Engineer: How does the starting design, a 65-residue minibinder, sit on its target, a 2'-5' RNA ligase family protein from an Actinomycetota bacterium?

Target: MTSTIGVAIAIPRPFADELEGWRERFGDPAAHLIQAHVTLLPPTRVTDVSAVASHLHAVAARHAAFPVLLQGTGTFRPLSPVVYVRVAGGADRIVTLESDVRSGPLQRNLRFEFHPHVTIAHDLPEPTLVVAQRTLADYEAAFTADAITLYEMGSDGVWGPLRDFELSAPA

Starting binder: MLTPEKRARMRRQIERLKALGLPDPIDREMLEEYEEALNSGNDSEALMQGFLMFYRMNLDIFPPQ

Modelled complex:
Amino acid sequence: MTSTIGVAIAIPRPFADELEGWRERFGDPAAHLIQAHVTLLPPTRVTDVSAVASHLHAVAARHAAFPVLLQGTGTFRPLSPVVYVRVAGGADRIVTLESDVRSGPLQRNLRFEFHPHVTIAHDLPEPTLVVAQRTLADYEAAFTADAITLYEMGSDGVWGPLRDFELSAPA
Amino acid sequence: MLTPEKRARMRRQIERLKALGLPDPIDREMLEEYEEALNSGNDSEALMQGFLMFYRMNLDIFPPQ
């Protein structure tokens, strides 16, 4: 049986509530499907979730918890109709973590370098995307990334957390 | 329900991804499923497949700033 999974750093409360509220107000199509997050592994079909979990456990053990600063907004337009909150601090640590997640059973070839971000609006009319980018231009949040979370997509398209994998203590 | 405008946008996305050439076989398989859902008129499936493709490609096609 094939599962569709993903791996992310979950955004903690109260920032998750803030960002998810904004996604709902903008009409983001995923507003009710997935919690606020930084993606480490995009939707991926796998047949052996246990092997993935063992891999992620080992990955998490190799990385120390680290501070993350979210600040301001960006967009992937015109390439993609996405507006996101920027990872202004901790991005290099997230890049290193993503590279380790994308190894072993999760190996894949990227076309461009990985770019950590928190999506707040996608696949919406251009005026709505412009409003989203301006509205959160001064947004700021800071938290410790101390786990990576494995998610599974249900048959209704809603993503549920399966398991958290704790990072090691900060150095 | 897909509007004609949304359907046309989804078709343009699919054609762009085909033109890019997706080196990862999982990405190619997912693109085929997306196109099949859209062609079959299964609007709920097409929306879900398009959503998955968007999230997957956001990691692959956005050059660093």

Analyst: The prediction finds no reliable placement for it. All structures and binding effects here are computed, not measured.

Engineer: Which way does predicted affinity move with binder mutations L52I, in helix 3, and F62Q, in the tail loop?

Analyst: Upward, making this mutant the current lead. I52 rests against target P43 and M153, while Q62 only grazes target F112 and H115. Branched isoleucine may suit that nonpolar patch, but the mutations' effects can't be separated.

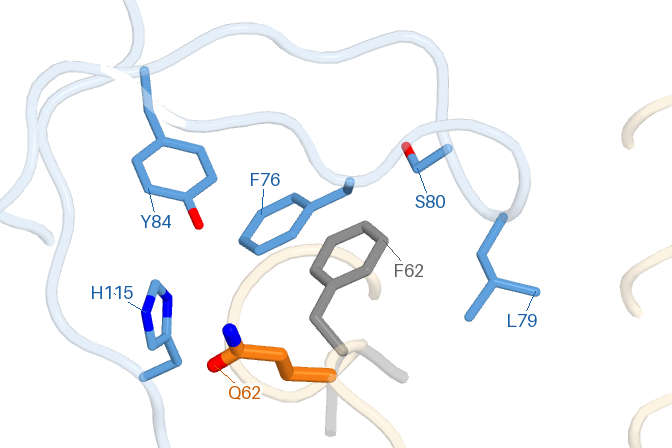
F62Q near target F76, L79 and H115, with the old side chain gray, the new one orange and target residues blue. The close-ups each come from a single predicted structure, whose polar contacts are dashed; a bond that most other predictions lack is treated as absent in the text.

Engineer: M30, in helix 2, has no lasting target contact. Does M30F diminish predicted binding?

Analyst: No, it is about the same, so the lead stays. F30 lies against target R45, but binder P23 and D24 lose their packing on target N109 and R108, perhaps cancelling any gain.

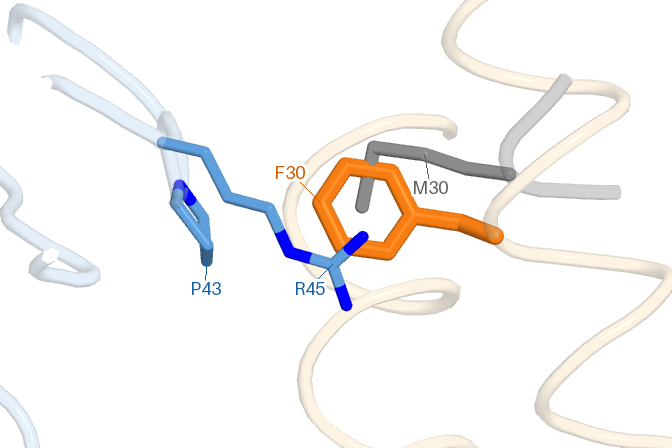
M30F with target P43 and R45.

Engineer: Tail residue I61 nestles against target F76 and L79. Is predicted binding preserved with I61G?

Analyst: No, it's reduced, and the pose becomes uncertain. Glycine probably removes a hydrophobic anchor and loosens the tail. We keep I61.

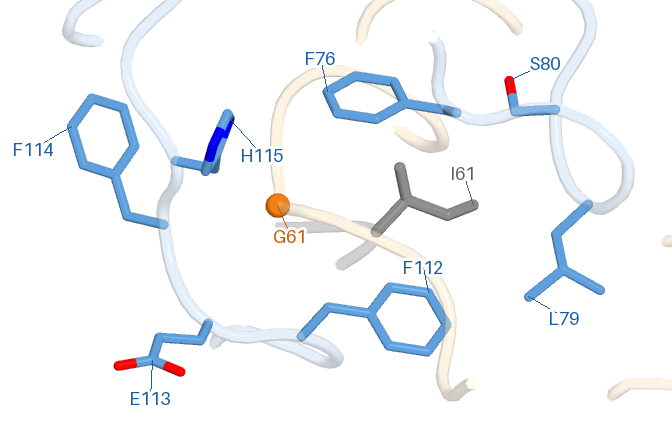
I61G with target F76, L79 and F112.

Engineer: L59, in helix 3, touches target T39, P42 and F114 and has a backbone hydrogen bond with target H115. Q62 makes only light contact. What is the expected outcome of L59S with Q62Y?

Analyst: Probably unchanged binding, so neither is kept. S59 still touches target P42 and hydrogen-bonds to target R108, while Y62 meets target L79. Leucine's bulk may be dispensable.

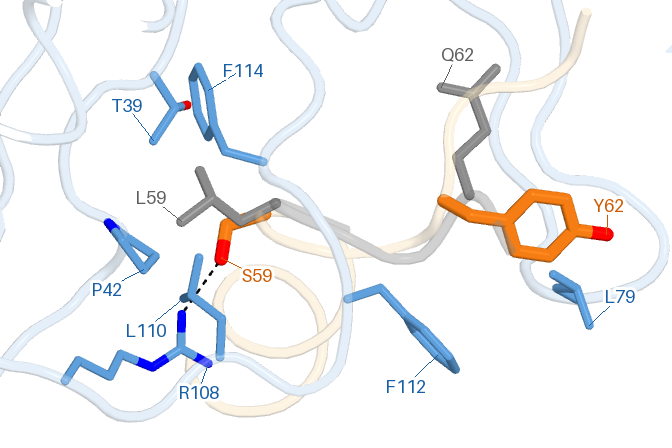
L59S and Q62Y with target P42, L79 and R108.

Engineer: Loop residue P23 sits against target N109 and R111, and P64 has no consistent partner. Are P23Y and P64W likely to make the binder stickier?

Analyst: No, likely far less sticky, with no dependable pose, so both are dropped. Swapping rigid prolines for large aromatics may disrupt the loops, though either mutation could be responsible.

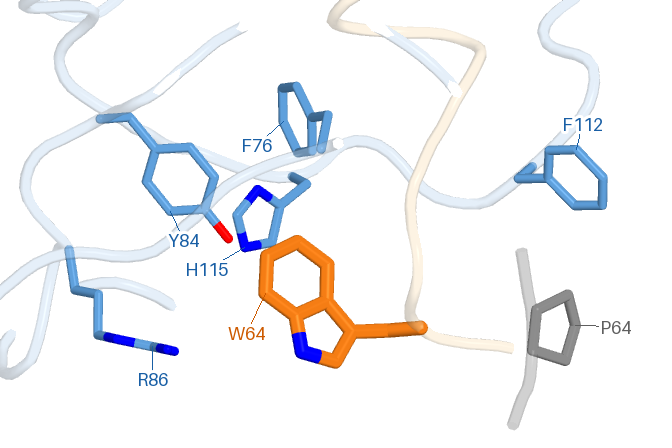
P64W, laid onto the earlier design's pose, with target F76, Y84 and R86.

Engineer: Terminal Q65 holds no contact. With Q65N, is the binder predicted to become less sticky?

Analyst: No, about equally sticky, and the lead stands. Binder Q49 gains a hydrogen bond to target R45, but N65 remains free, so its length probably matters little.

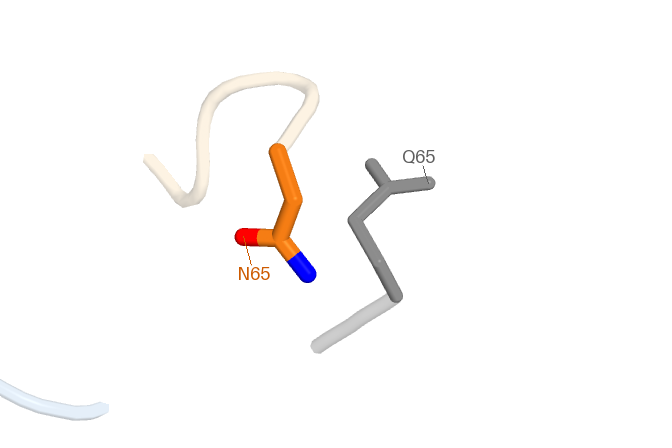
Q65N, with the old binder laid onto the new pose and no target residue close enough to draw.

Engineer: F54, in helix 3, presses on target P81 and H122, and L59 still meets target T39, P42 and F114. Where does predicted affinity go with F54A and L59R?

Analyst: Sharply downward, with no trustworthy pose, so neither stays. Alanine removes an aromatic contact, and arginine brings a long, positive side chain near target R108. Either could hurt.

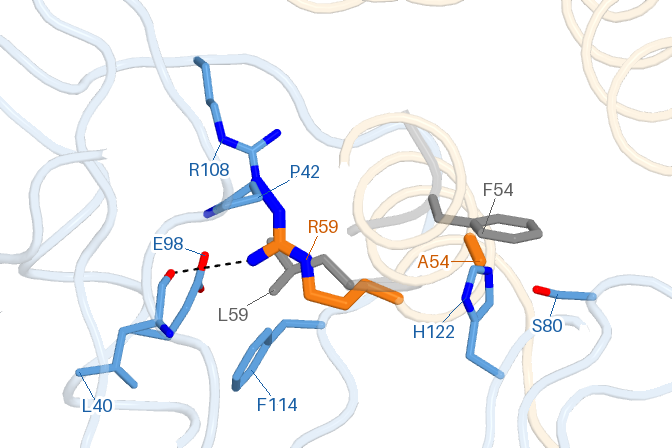
L59R and F54A with target P42, R108 and H122.

Engineer: I26, in helix 2, has no stable contact, and F51, in helix 3, just brushes target H122. Do I26Q and F51Y diminish predicted binding?

Analyst: No, it is enhanced, and this becomes the current lead. Q26 lies along target R45 and hydrogen-bonds to its backbone, which isoleucine's side chain cannot do. Y51 touches target L33, and binder P23 gains a backbone hydrogen bond to target N109. Neither mutation can claim the gain alone.

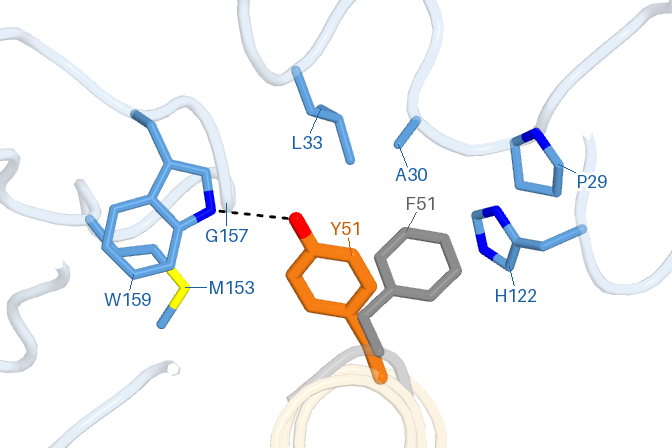
F51Y with target L33, H122 and W159.

Engineer: Is predicted binding preserved with L59A alone, given leucine's contacts with target T39, P42, F114 and H115?

Analyst: Preserved and improved, so A59 joins the lead. Of those partners it keeps only P42, while binder Y55 gains a hydrogen bond to target H122. A small side chain may let helix 3 settle better, consistent with serine being tolerated.

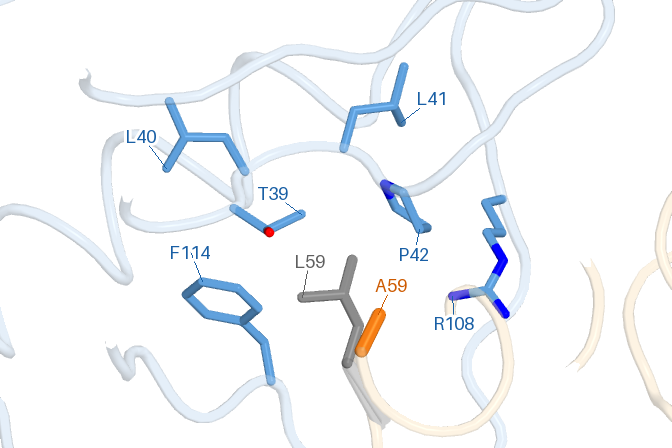
L59A with target T39, P42 and F114.

Engineer: I61 still contacts target F76 and L79, and Q62 now rests on target F112. What is expected from I61P with Q62M?

Analyst: Probably unchanged binding, so neither is adopted. P61 touches target F76 and H115, and M62 covers target F76 and L79. Unlike the glycine mutant, this pair offers nonpolar side chains to that patch, which may explain the tolerance.

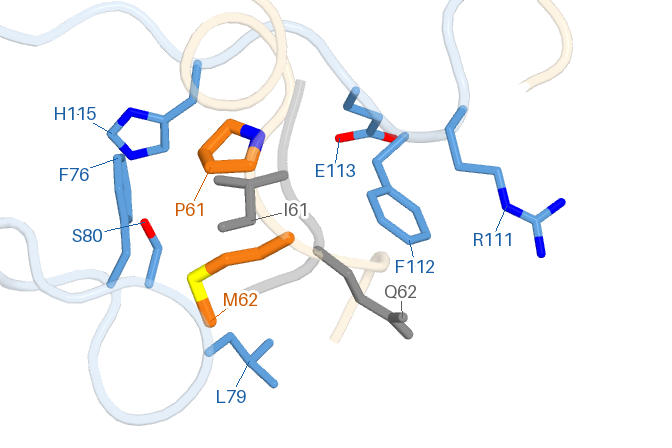
I61P and Q62M with target F76, L79 and H115.

Engineer: In helix 3, M48 touches target M153 and G157. R56 lies on target P42 and P43 and hydrogen-bonds to target P43, T44 and R108, despite sharing R108's charge. Are M48R and R56A likely to make the binder stickier?

Analyst: No, likely less sticky, so the lead stays. R48 retains only target M153, and A56 loses steady contact. Losing R56's network may outweigh any relief from repulsion, though the new charge at 48 could also cost something.

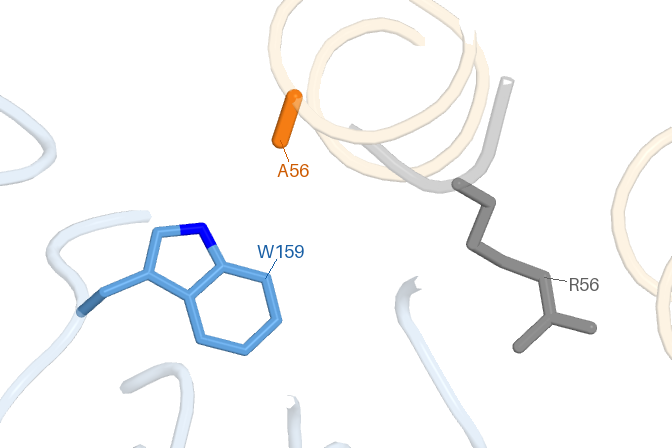
R56A, with the old binder laid onto the new pose, and target W159.

Engineer: Tail residue D60 forms salt bridges with target R108 and R111, touches target L110 through F112, and hydrogen-bonds to that loop's backbone. Is the binder predicted to be less sticky with D60N?

Analyst: Yes, less sticky, so D60 stays. N60 hydrogen-bonds to target R108 and still touches target L110 and F112, but the salt bridges and backbone bonds disappear, and binder M57 loses target R111. Asparagine is nearly the same shape, so the negative charge probably matters.

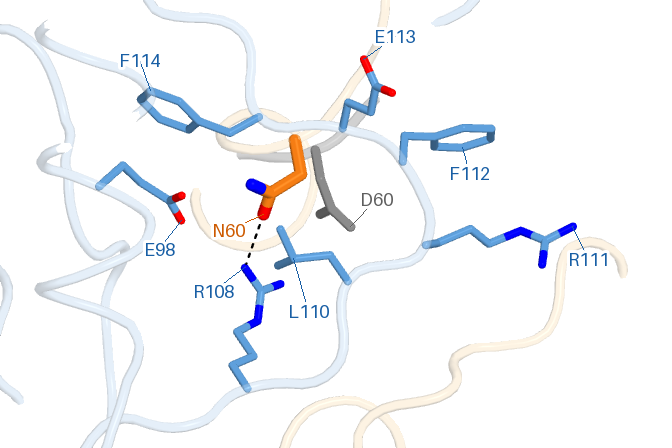
D60N with target R108, R111 and F112.

Engineer: Q26 bonds to target R45's backbone, and D60 pairs with target R108 and R111. How does predicted affinity move with Q26E and D60L?

Analyst: Steeply downward, and both are discarded. E26 hardly reaches target R45, and L60 merely leans on target R108 and L110. Losing aspartate's charge again is a plausible cause, though the lost bond at 26 may contribute.

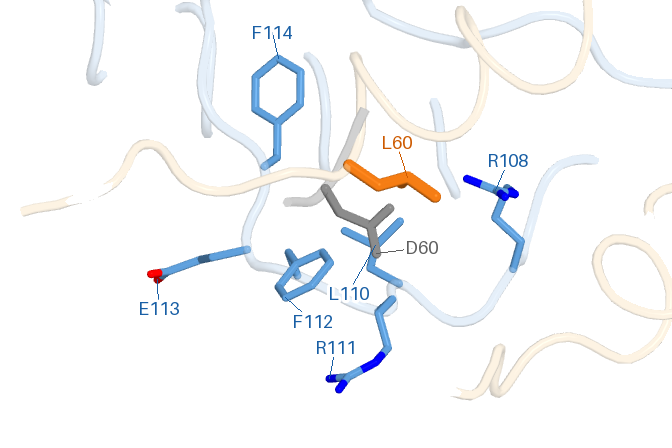
D60L with target R108, L110 and R111.

Engineer: M57, in helix 3, touches target R111 and hydrogen-bonds to it through its own backbone. Does M57F diminish predicted binding?

Analyst: No, it is essentially undiminished, and the lead stands. F57 still lies against target R111. Binder D60 loses some bonds while Q62 gains one to target E113's backbone, possibly an even trade.

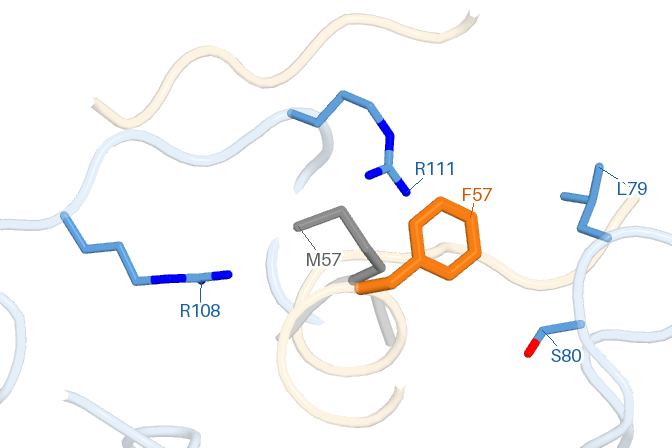
M57F with target L79, R108 and R111.

Engineer: Is predicted binding preserved with M48F, where methionine touches target M153 and G157?

Analyst: Yes, essentially preserved, but without a gain M48 stays. F48 keeps the contact with target M153, suggesting that either hydrophobic side chain serves.

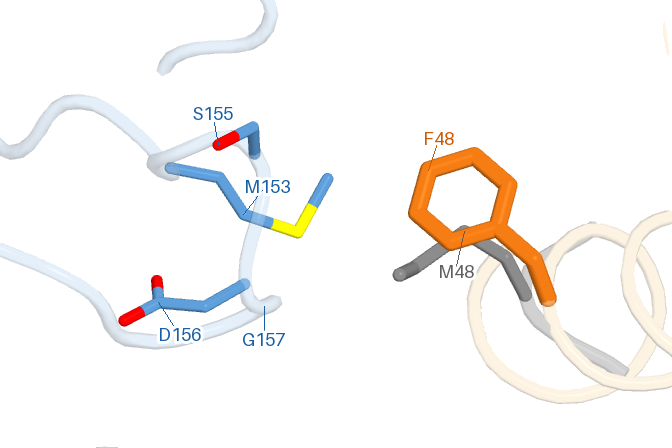
M48F with target M153 and G157.

Engineer: N58, in helix 3, hydrogen-bonds to target S80, and Q62 rests on target F112. What is expected from N58M with Q62M?

Analyst: Probably diminished binding, so neither is kept. M58 touches target V82 without the S80 bond, M62 meets target L79, and binder M57 loses target R111. Since M62 is tolerated alongside P61, suspicion falls on position 58.

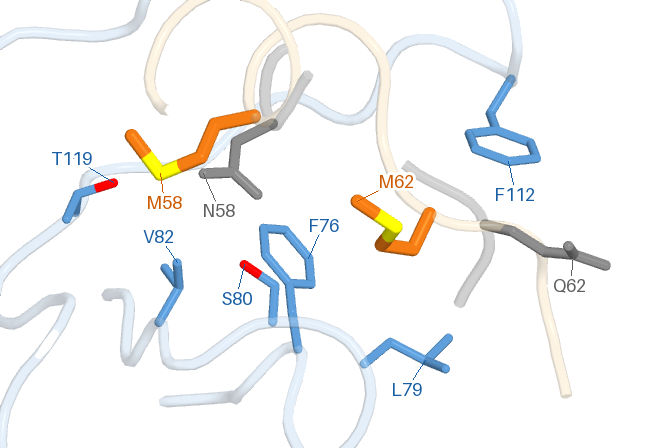
N58M and Q62M with target L79, S80 and V82.

Engineer: M30 now touches target R45, while Y51 has no persistent partner. Are M30F and Y51E likely to make the binder stickier?

Analyst: Yes, likely stickier, and this is now the current lead. F30 stays against target R45, and E51 takes over from binder Y55 in touching and hydrogen-bonding to target H122. A59 gains a backbone bond with target H115. M30F alone makes little difference on an earlier lead, which hints at E51 without isolating it.

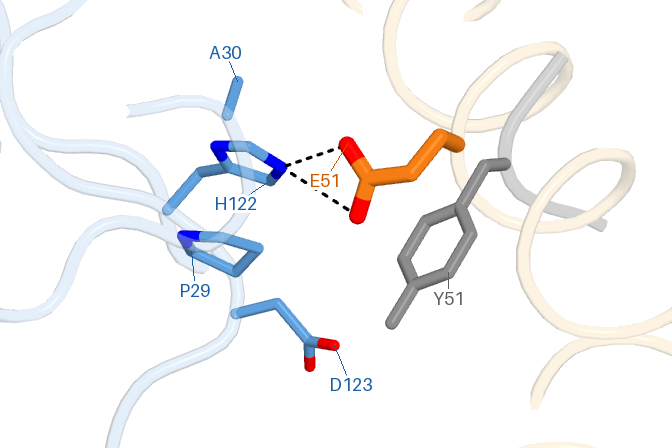
Y51E with target H122 and D123.

Engineer: N58 touches target F76 and bonds to target S80, and P64 skims target L79. With N58V and P64F, is the binder predicted to become less sticky?

Analyst: Yes, less sticky, so the lead stays. V58 meets target F76 and H117, and F64 meets target P78 and L79, but the S80 bond goes. That loss recurs in both mutants at 58, suggesting it matters, though each carries another mutation.

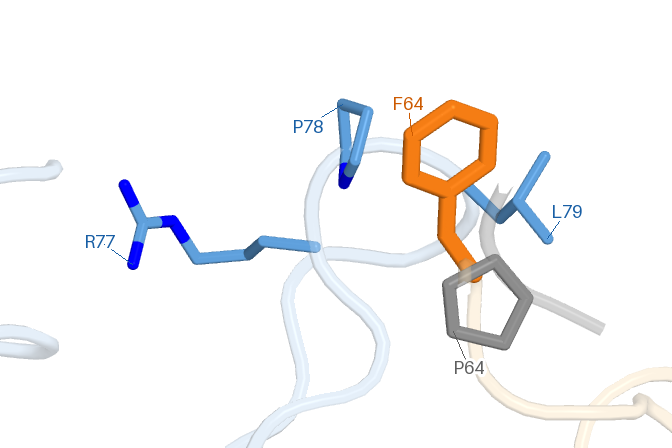
P64F with target R77, P78 and L79.

Engineer: Which design is best overall, and what does this target want?

Analyst: The best carries I26Q, M30F, F51E, L52I, L59A and F62Q. It has a confidently modelled interface and is predicted to bind far better than the start.

Final binder: MLTPEKRARMRRQIERLKALGLPDPQDREFLEEYEEALNSGNDSEALMQGEIMFYRMNADIQPPQ

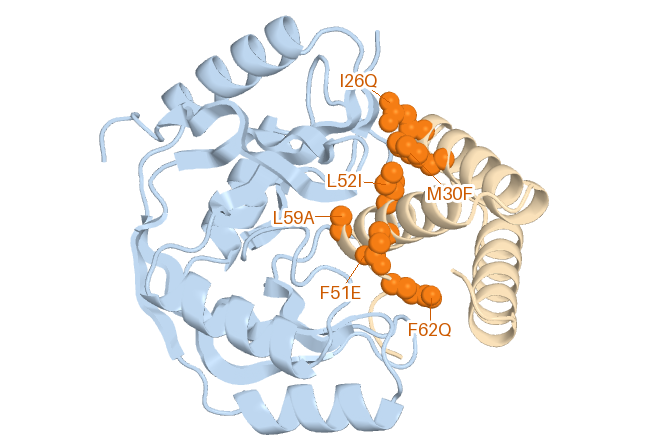
The final complex, with the target pale blue, the binder pale orange and side chains that differ from the start as orange spheres.

Analyst: The predictions favor an interface carried by helix 3 and the tail. The clearest single-mutation lessons are a negative D60 against the target's R108 to F112 loop, a small A59 beside target P42, and nonpolar cover for target F76 from I61.

With less certainty, they favor hydrophobic residues at 48 and 52 against target M153, aromatic F54 on target P81, and hydrogen bonds from E51, R56 and N58 to target H122, P43 and S80. Binder P23 lies against target N109, while Q26, E29, F30 and E33 gather around target R45.

They argue against neutralizing D60 or putting glycine at 61 and, from paired mutations only, against arginine at 59, nonpolar residues at 58, alanine at 54 or 56, and large aromatics replacing the loop prolines.